Engineer: This site on the transcriptional regulator MraZ from Acidobacteriota mixes acidic side chains with hydrophobic ones. How does a binder cover the greasy parts without stranding the charges?

The target is: MDETPDQLPRVEAPRGMYPGRMDDRGRIKLPAPFKEYLEQLPEKKLFVTSLDRRIAQIYPIQRWRDTENFLENFSEDPEAAENLAFNAADLGAEAEMDSQGRVLFSPELRRELGLEDQPVHLYAFGGHIEVLSEALYEERKRAATSKPVEDRAKLRQRGMK

My starting 82-residue minibinder is: GASLEELLKMSPAELYKYYKDELNRVKNSGLSKEEKRARFYALKRQMFAVYVILRRQGKMSPNDPAARELFRMMFRVGEYYR

Here is the predicted structure of the unmutated complex.
């Protein structure tokens, strides 16, 4: 049994859906659990981008470096990695959370993805946040509810609990 | 600026220096904020195209530190805009 206490308290990266809003200056307030998580990381810098030009991502810089490395080294489908890297470079910008917990999105990103001055949906997972416009959220909801009973039955047959 | 033909003959280290110099030149120019943004986007897109071509020719190894820094520079162009 390990009797040595941890040298640093650790807050797990949060998971779940959080309501949000992009204000008229292009900023989104981070959910409190994610702000707390960021405050425990060695670097507070973020990379705010979009890999697919539909969903935006707010990455802690440490998580973005993992994604950079993956994209640089992914040889199984190099065209896919190149396309995602192009989008992320084209739309991405480094950012920091301000004193009120808000993160600025570049004009290119927020305009192209249709995020400006509206409610948004924030999904925290994998150590980052995905940001959906209201329109994209409704699109994804329609797709996910097209045949959910059938989908659930198929996956339960394959071992999903 | 260098032609595409000239860029494709450069080493990763030469490309890194070239684009760093070009980004600084735009940063320090007297261009408007909107014009600088457009020039930074053009440089990002050219840099990406050159990187991909050379990567497909086997000239951009992920184990080469200069190639890694060039790849990462594409995500840091915003630092020059500030």
């Amino acid at each position: 049994m390990d009797e040595t206490p941890d040298q640093l308290p650790r807050v797990e990266a949060p998971r779940g859906m959080y309501p949000g809003r992009m204000d008229d200056r292009g900023r989104i307030k981070l959910p409190a659990p994610f702000k707390e998580y960021l405050e425990q990381l060695p670097e507070k810098k973020l990379f705010v981008t979009s890999l697919d030009r539909r969903i935006a991502q707010i990455y802690p810089i440490q998580r973005w470096r993992d994604t950079e490395n993956f994209l640089e080294n992914f040889s199984e489908d190099p065209e896919a990695a190149e396309n995602l890297a192009f989008n992320a470079a084209d739309l991405g910008a480094e950012a920091e959370m301000d004193s009120q917990g808000r993160v600025l999105f570049s004009p290119e990103l927020r305009r192209e993805l249709g995020l400006e001055d509206q409610p948004v949906h924030l999904y925290a997972f994998g150590g980052h946040i995905e940001v959906l416009s209201e329109a994209l959220y409704e699109e994804r909801k329609r797709a996910a509810t097209s045949k959910p009973v059938e989908d659930r039955a198929k996956l339960r047959q394959r071992g999903m609990k | 600026g260098a032609s595409l033909e000239e860029l494709l003959k450069m080493s990763p280290a030469e490309l890194y220096k070239y684009y760093k110099d070009e980004l600084n030149r735009v940063k320090n120019s007297g261009l408007s904020k909107e014009e600088k943004r457009a020039r930074f986007y053009a440089l990002k897109r050219q840099m990406f195209a050159v990187y991909v071509i050379l990567r497909r020719q086997g000239k951009m190894s992920p184990n080469d530190p200069a190639a890694r820094e060039l790849f990462r520079m594409m995500f840091r162009v915003g630092e020059y805009y500030r």

Analyst: It begins with helices 3 and 4 against the site, offering arginines to the acids and phenylalanines to the nonpolar surface. All structures and binding changes here are computed, not measured.

Engineer: Would ordering R37K/V52D give me a better binder?

Analyst: No, a worse one is predicted. Binder R37 lies against target P107 and pairs with E108, while V52 touches target E82. The mutant cannot be placed reliably, but aspartate beside that glutamate may be repelled.

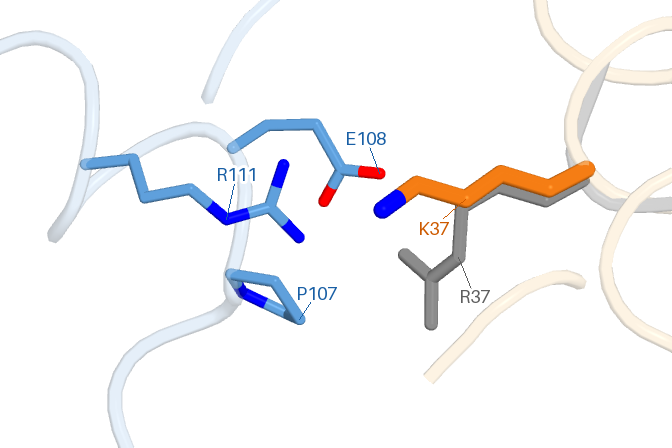
R37K overlaid on the earlier pose, with the old side chain gray, the new one orange and target P107, E108 and R111 blue. Each close-up shows one of several predicted models, with close polar atoms joined by dashes; the text follows the consensus of the predictions, so the two can differ.

Engineer: If P62K/N63D were the only difference, would binding stay the same?

Analyst: Yes, about the same in the model. In the binder's loop, P62 grazes target E72 and N73, and lysine rests on N73. Neither residue at 63 makes a lasting contact. The starting design remains the current lead.

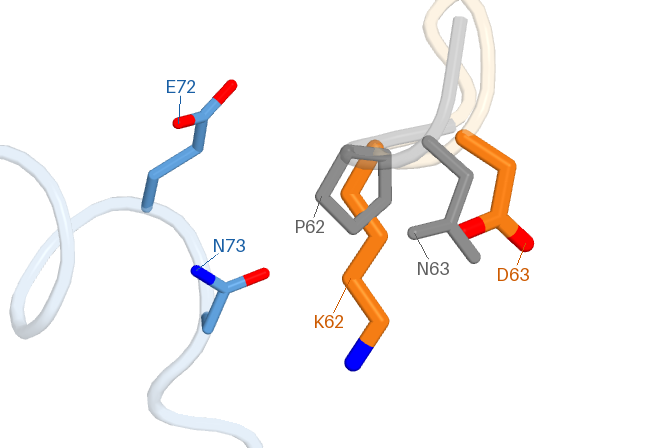
P62K/N63D beside target E72 and N73.

Engineer: F48Y/F75L would impair recognition. True?

Analyst: True, as predicted. Binder F48 covers target A85 and F86, while F75 spans target F47, W64, E68, A88 and A89. An added hydroxyl or a lost ring could disturb that packing, though the mutant's placement is uncertain.

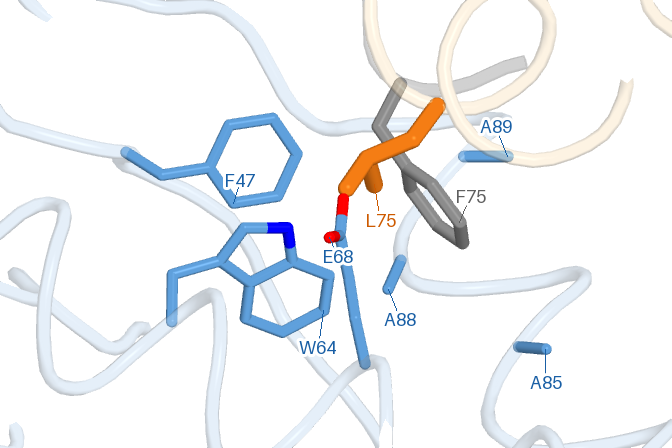
F75L overlaid on the earlier pose, with target F47, W64, E68, A85, A88 and A89.

Engineer: True or false: V52R/P62I/F71W would outperform the current lead.

Analyst: False, it is expected to underperform. F71, on binder helix 4, sits against target E68, E72 and A85, where tryptophan may be too bulky. With three swaps and no dependable pose, the cause stays open.

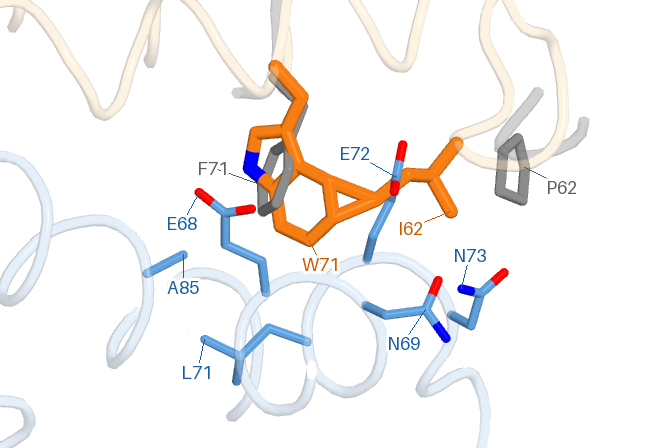
F71W and P62I overlaid on the earlier pose, with target E68, N69, L71, E72, N73 and A85.

Engineer: How do you rate P62Y/F75S/E79K?

Analyst: Most likely beneficial, by prediction, and it becomes the current lead. The pose shifts, and binder Y62 spreads over target L71, E72, E82 and A85. S75 gives up most of the ring's contacts, keeping target F47 and gaining a backbone-to-backbone hydrogen bond with E94. K79 only brushes target E94 but removes a like charge beside it. Binder Y51 also gains a hydrogen bond to target E82, while R37 loses its salt bridge. Any of the swaps could contribute.

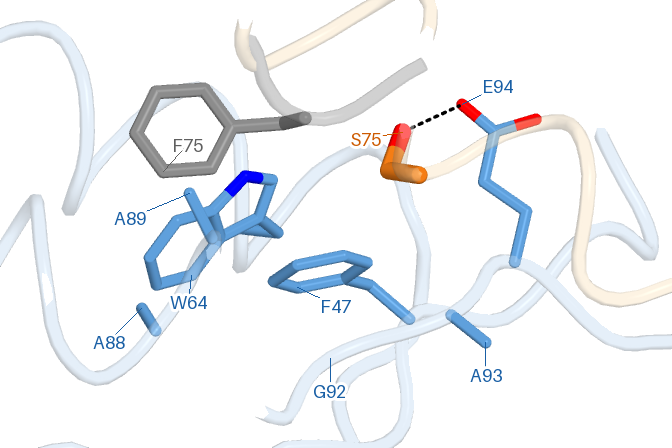
F75S among target F47, W64, A88, A89, G92, A93 and E94.

Engineer: Is binding preserved in F48M/R68M?

Analyst: No, predicted binding is reduced. Binder position 48 keeps target F86 and D90 but loses A89. M68 touches target E72 and A85, yet cannot form arginine's salt bridge to E72. Either loss could matter.

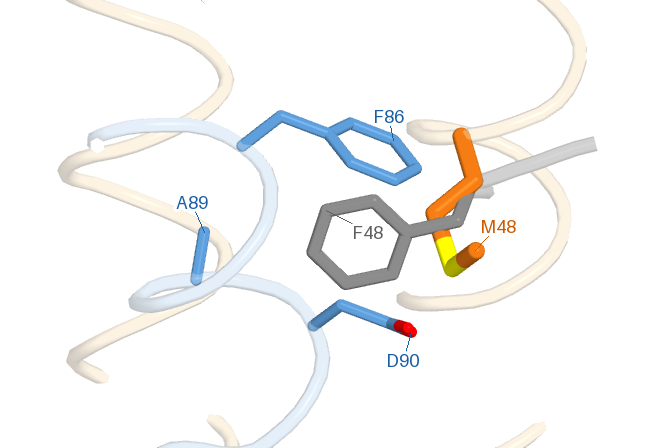
F48M against target F86, A89 and D90.

Engineer: Would V52R/Y81I give me a better binder than I have now?

Analyst: Yes, a better one is predicted, and both swaps carry forward. Binder R52 only grazes target F86, where valine packed, and I81 loses tyrosine's contact with target S106. Those changes don't explain the gain, though a new salt bridge from binder R76 to target E94 might.

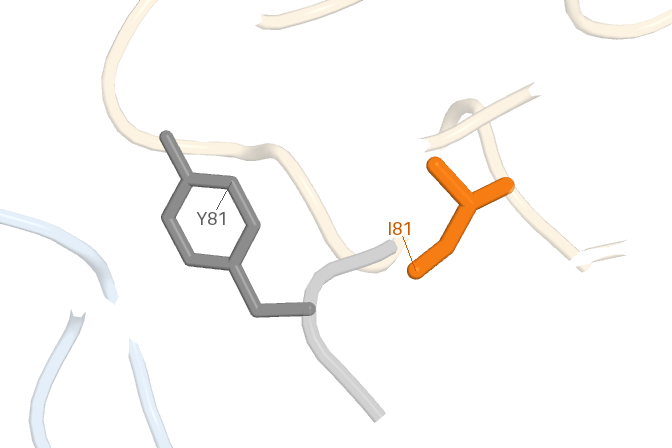
Y81I, with the old binder overlaid on the new pose and no target residue close enough to draw.

Engineer: With Y51F/R52K as the only difference, would binding hold steady?

Analyst: No, modelled binding falls sharply. Binder Y51 hydrogen-bonds to target E82 and leans on F86, whereas F51 holds neither. The binder sits differently, with K52 skimming target N69. The missing hydroxyl is a plausible cause, but it isn't isolated.

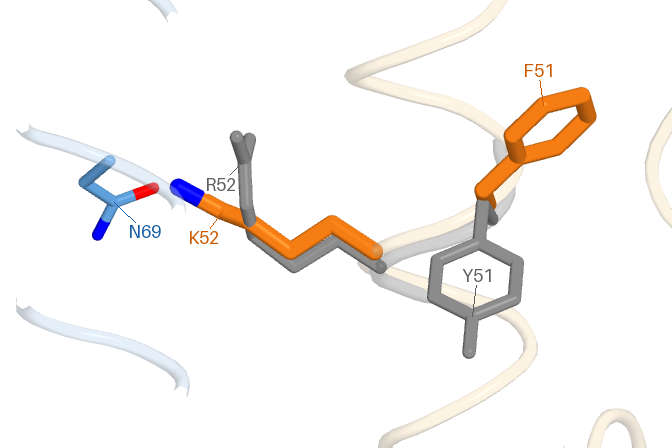
Y51F/R52K near target N69, with the old binder overlaid on the new pose.

Engineer: F48L/R55H would impair recognition. Is that true?

Analyst: Not true; predicted recognition improves, making this the current lead. Binder L48 keeps target F86, A89 and D90, so a ring seems unnecessary there. H55 stays against target E82 without arginine's salt bridge. The benefit may lie elsewhere, as binder F71 gains target A85 and binder R82 reaches target L104.

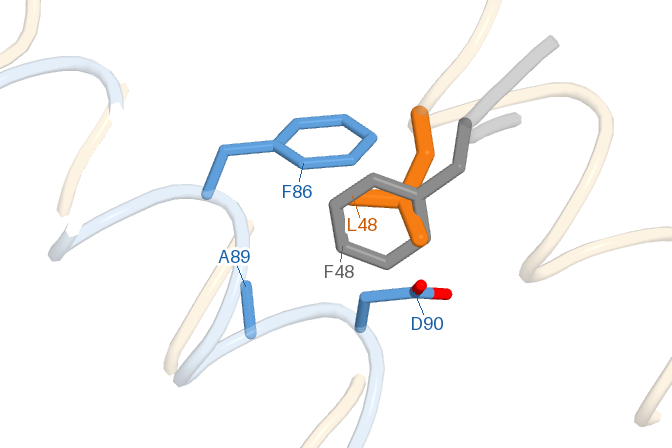
F48L against target F86, A89 and D90.

Engineer: True or false: K44I/R82K would beat the current lead.

Analyst: False, it is computed to fall far behind. Binder K44 hydrogen-bonds to the target backbone at A89 and D90, which isoleucine's side chain cannot do. Binder R82 bonds to target E94's backbone and touches L104, while K82 finds no stable partner. The binder adopts another pose, with I44 against target E134, A135 and E138.

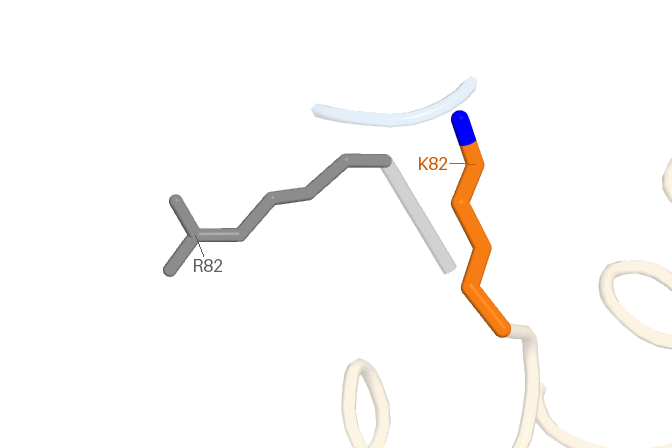
R82K, with the old binder overlaid on the new pose and no target residue within drawing range.

Engineer: What is your rating of Y41K/L48M?

Analyst: Beneficial, most likely, and on that prediction it becomes the current lead. Binder K41 forms a salt bridge with target E108, where tyrosine only packed, although binder R45 loses its bridge to target D90. M48 retains leucine's contacts. Since methionine also appears in an earlier losing mutant, the new charge pair is the likelier explanation.

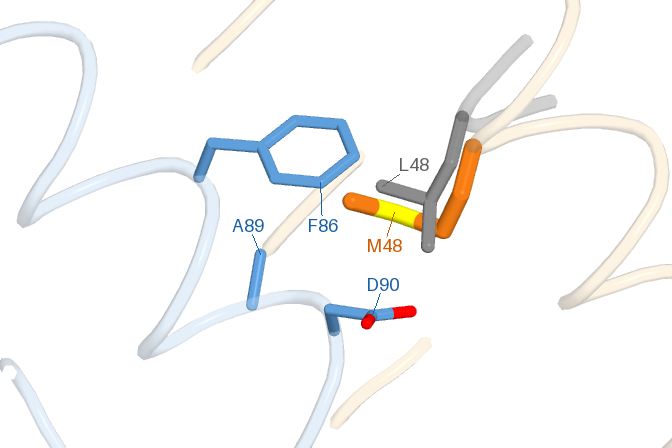
L48M against target F86, A89 and D90.

Engineer: Does H55R/Y62K preserve binding?

Analyst: No, it is predicted to be greatly reduced, and no reliable pose emerges. Earlier leads tolerate binder R55, so I suspect the loss of the Y62 ring from target L71, E72 and A85.

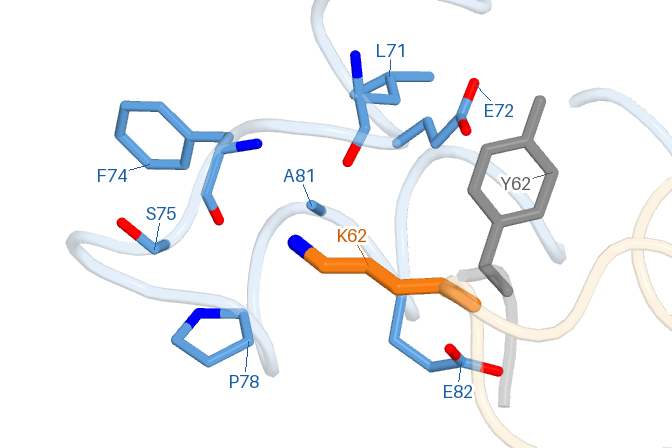
Y62K overlaid on the earlier pose, with target L71, E72, F74, S75, P78, A81 and E82.

Engineer: Would ordering Y62W/R76L get me a better binder?

Analyst: No, expect a far worse one. Tryptophan may fit tyrosine's space poorly, and leucine at binder 76 removes a positive charge beside target E94. Both are guesses, because the mutant's position is unresolved.

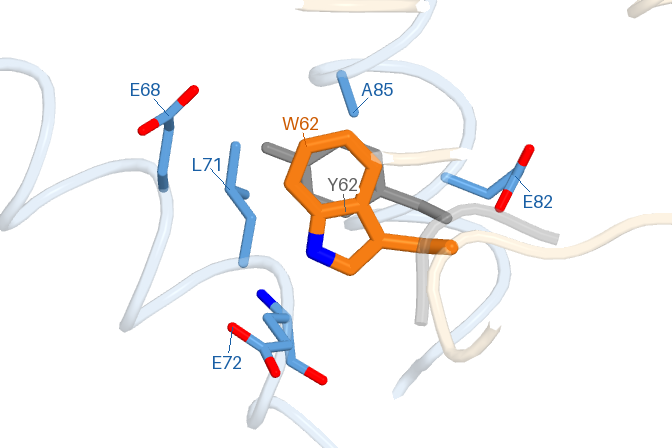
Y62W overlaid on the earlier pose, with target E68, L71, E72, E82 and A85.

Engineer: If only Y62R/I81V changed, would binding remain the same?

Analyst: No, computed binding drops steeply. Binder R62 forms a salt bridge with target E82 and hydrogen-bonds to the backbone of L71 and A81, but loses tyrosine's packing on L71 and E72. Binder position 81 grazes target P107 either way, and S75 loses its backbone bond to target E94. New polar contacts apparently don't replace the ring.

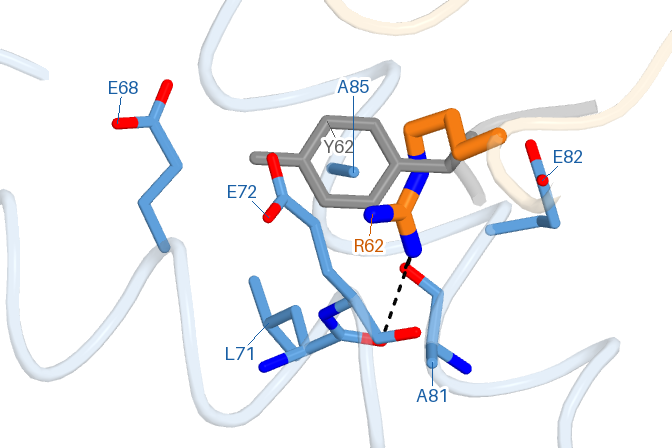
Y62R among target E68, L71, E72, A81, E82 and A85.

Engineer: Suppose I say H55N/Y62W impairs recognition. True?

Analyst: True, and severely in the model. Binder N55 adds a hydrogen bond to target E82. W62 keeps target L71, A85 and the backbone hydrogen bond with E82, trading packing on E72 for E82. These modest changes don't explain so large a drop.

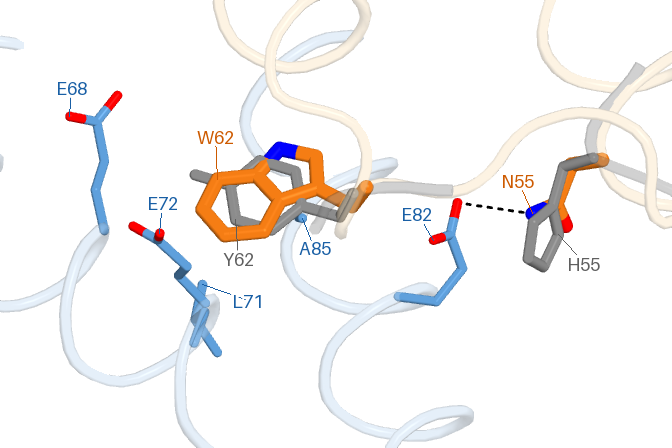
H55N/Y62W among target E68, L71, E72, E82 and A85.

Engineer: True or false: M48L/R52F would outperform the current lead.

Analyst: False, it is predicted to do much worse, with no trustworthy pose. Binder M48 and R52 both rest on target F86 in the current lead. Leucine serves at 48 in an earlier lead, so suspicion falls on replacing the flexible, charged R52 with a rigid ring.

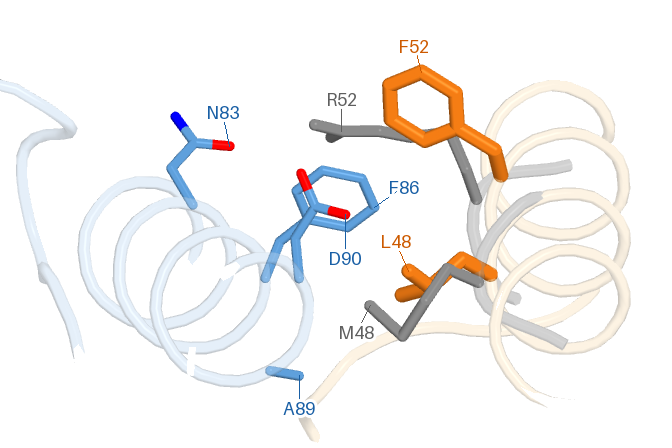
M48L/R52F with target N83, F86, A89 and D90.

Engineer: Rate M48A/R52L for me.

Analyst: Most likely very harmful to modelled binding. Both new residues touch target F86, but the short A48 no longer reaches target A89 or D90. Binder K44 and S75 also lose their bonds to the backbone of target A89 and E94, respectively. An underfilled patch may loosen the wider interface, though R52L could share the blame.

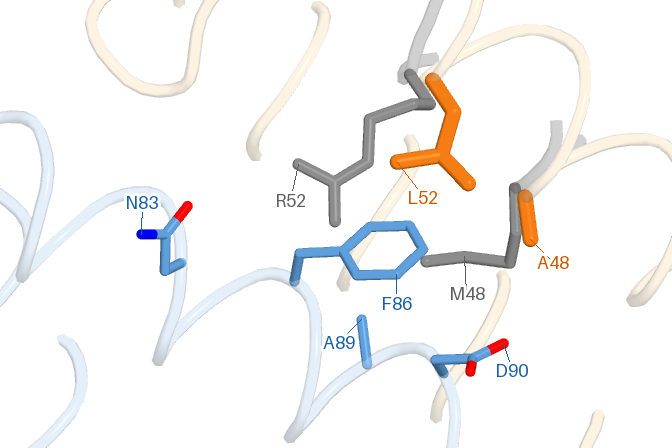
M48A/R52L with target N83, F86, A89 and D90.

Engineer: Which design comes out best overall?

Analyst: The one carrying Y41K/F48M/V52R/R55H/P62Y/F75S/E79K/Y81I. It is predicted to bind far better than the start, with a confidently modelled interface.

Its sequence is: GASLEELLKMSPAELYKYYKDELNRVKNSGLSKEEKRARFKALKRQMMAVYRILHRQGKMSYNDPAARELFRMMSRVGKYIR

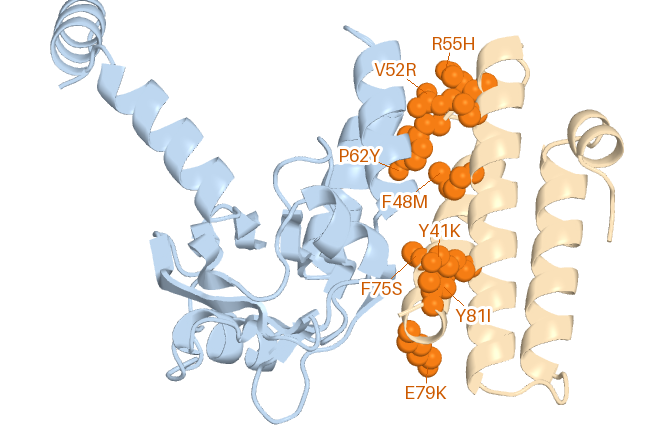
The final complex, with the target pale blue, the binder pale orange and side chains that differ from the start as orange spheres.

Engineer: So what does this target want from a binder?

Analyst: The predictions favor nonpolar packing surrounded by hydrogen bonds and positive charges. For packing, they favor methionine or leucine at binder 48 over target F86, A89 and D90, arginine at 52 against target F86, phenylalanine at 71 on target A89, and tyrosine at 62 over target L71, E72 and A85.

Around these, binder K44 bonds to the target backbone, Y51 and H55 meet target E82, a small S75 lies backbone to backbone with target E94, and R82 rests on target L104. Binder K41, R68 and R72 pair with target E108, E72 and E68, respectively.

The predictions argue against lysine, arginine or tryptophan in place of binder Y62, alanine at 48, an acid or hydrophobic replacement at 52, and stripping the polar groups from 44, 51 or 68. Every mutant combines swaps, so each of these preferences remains an inference.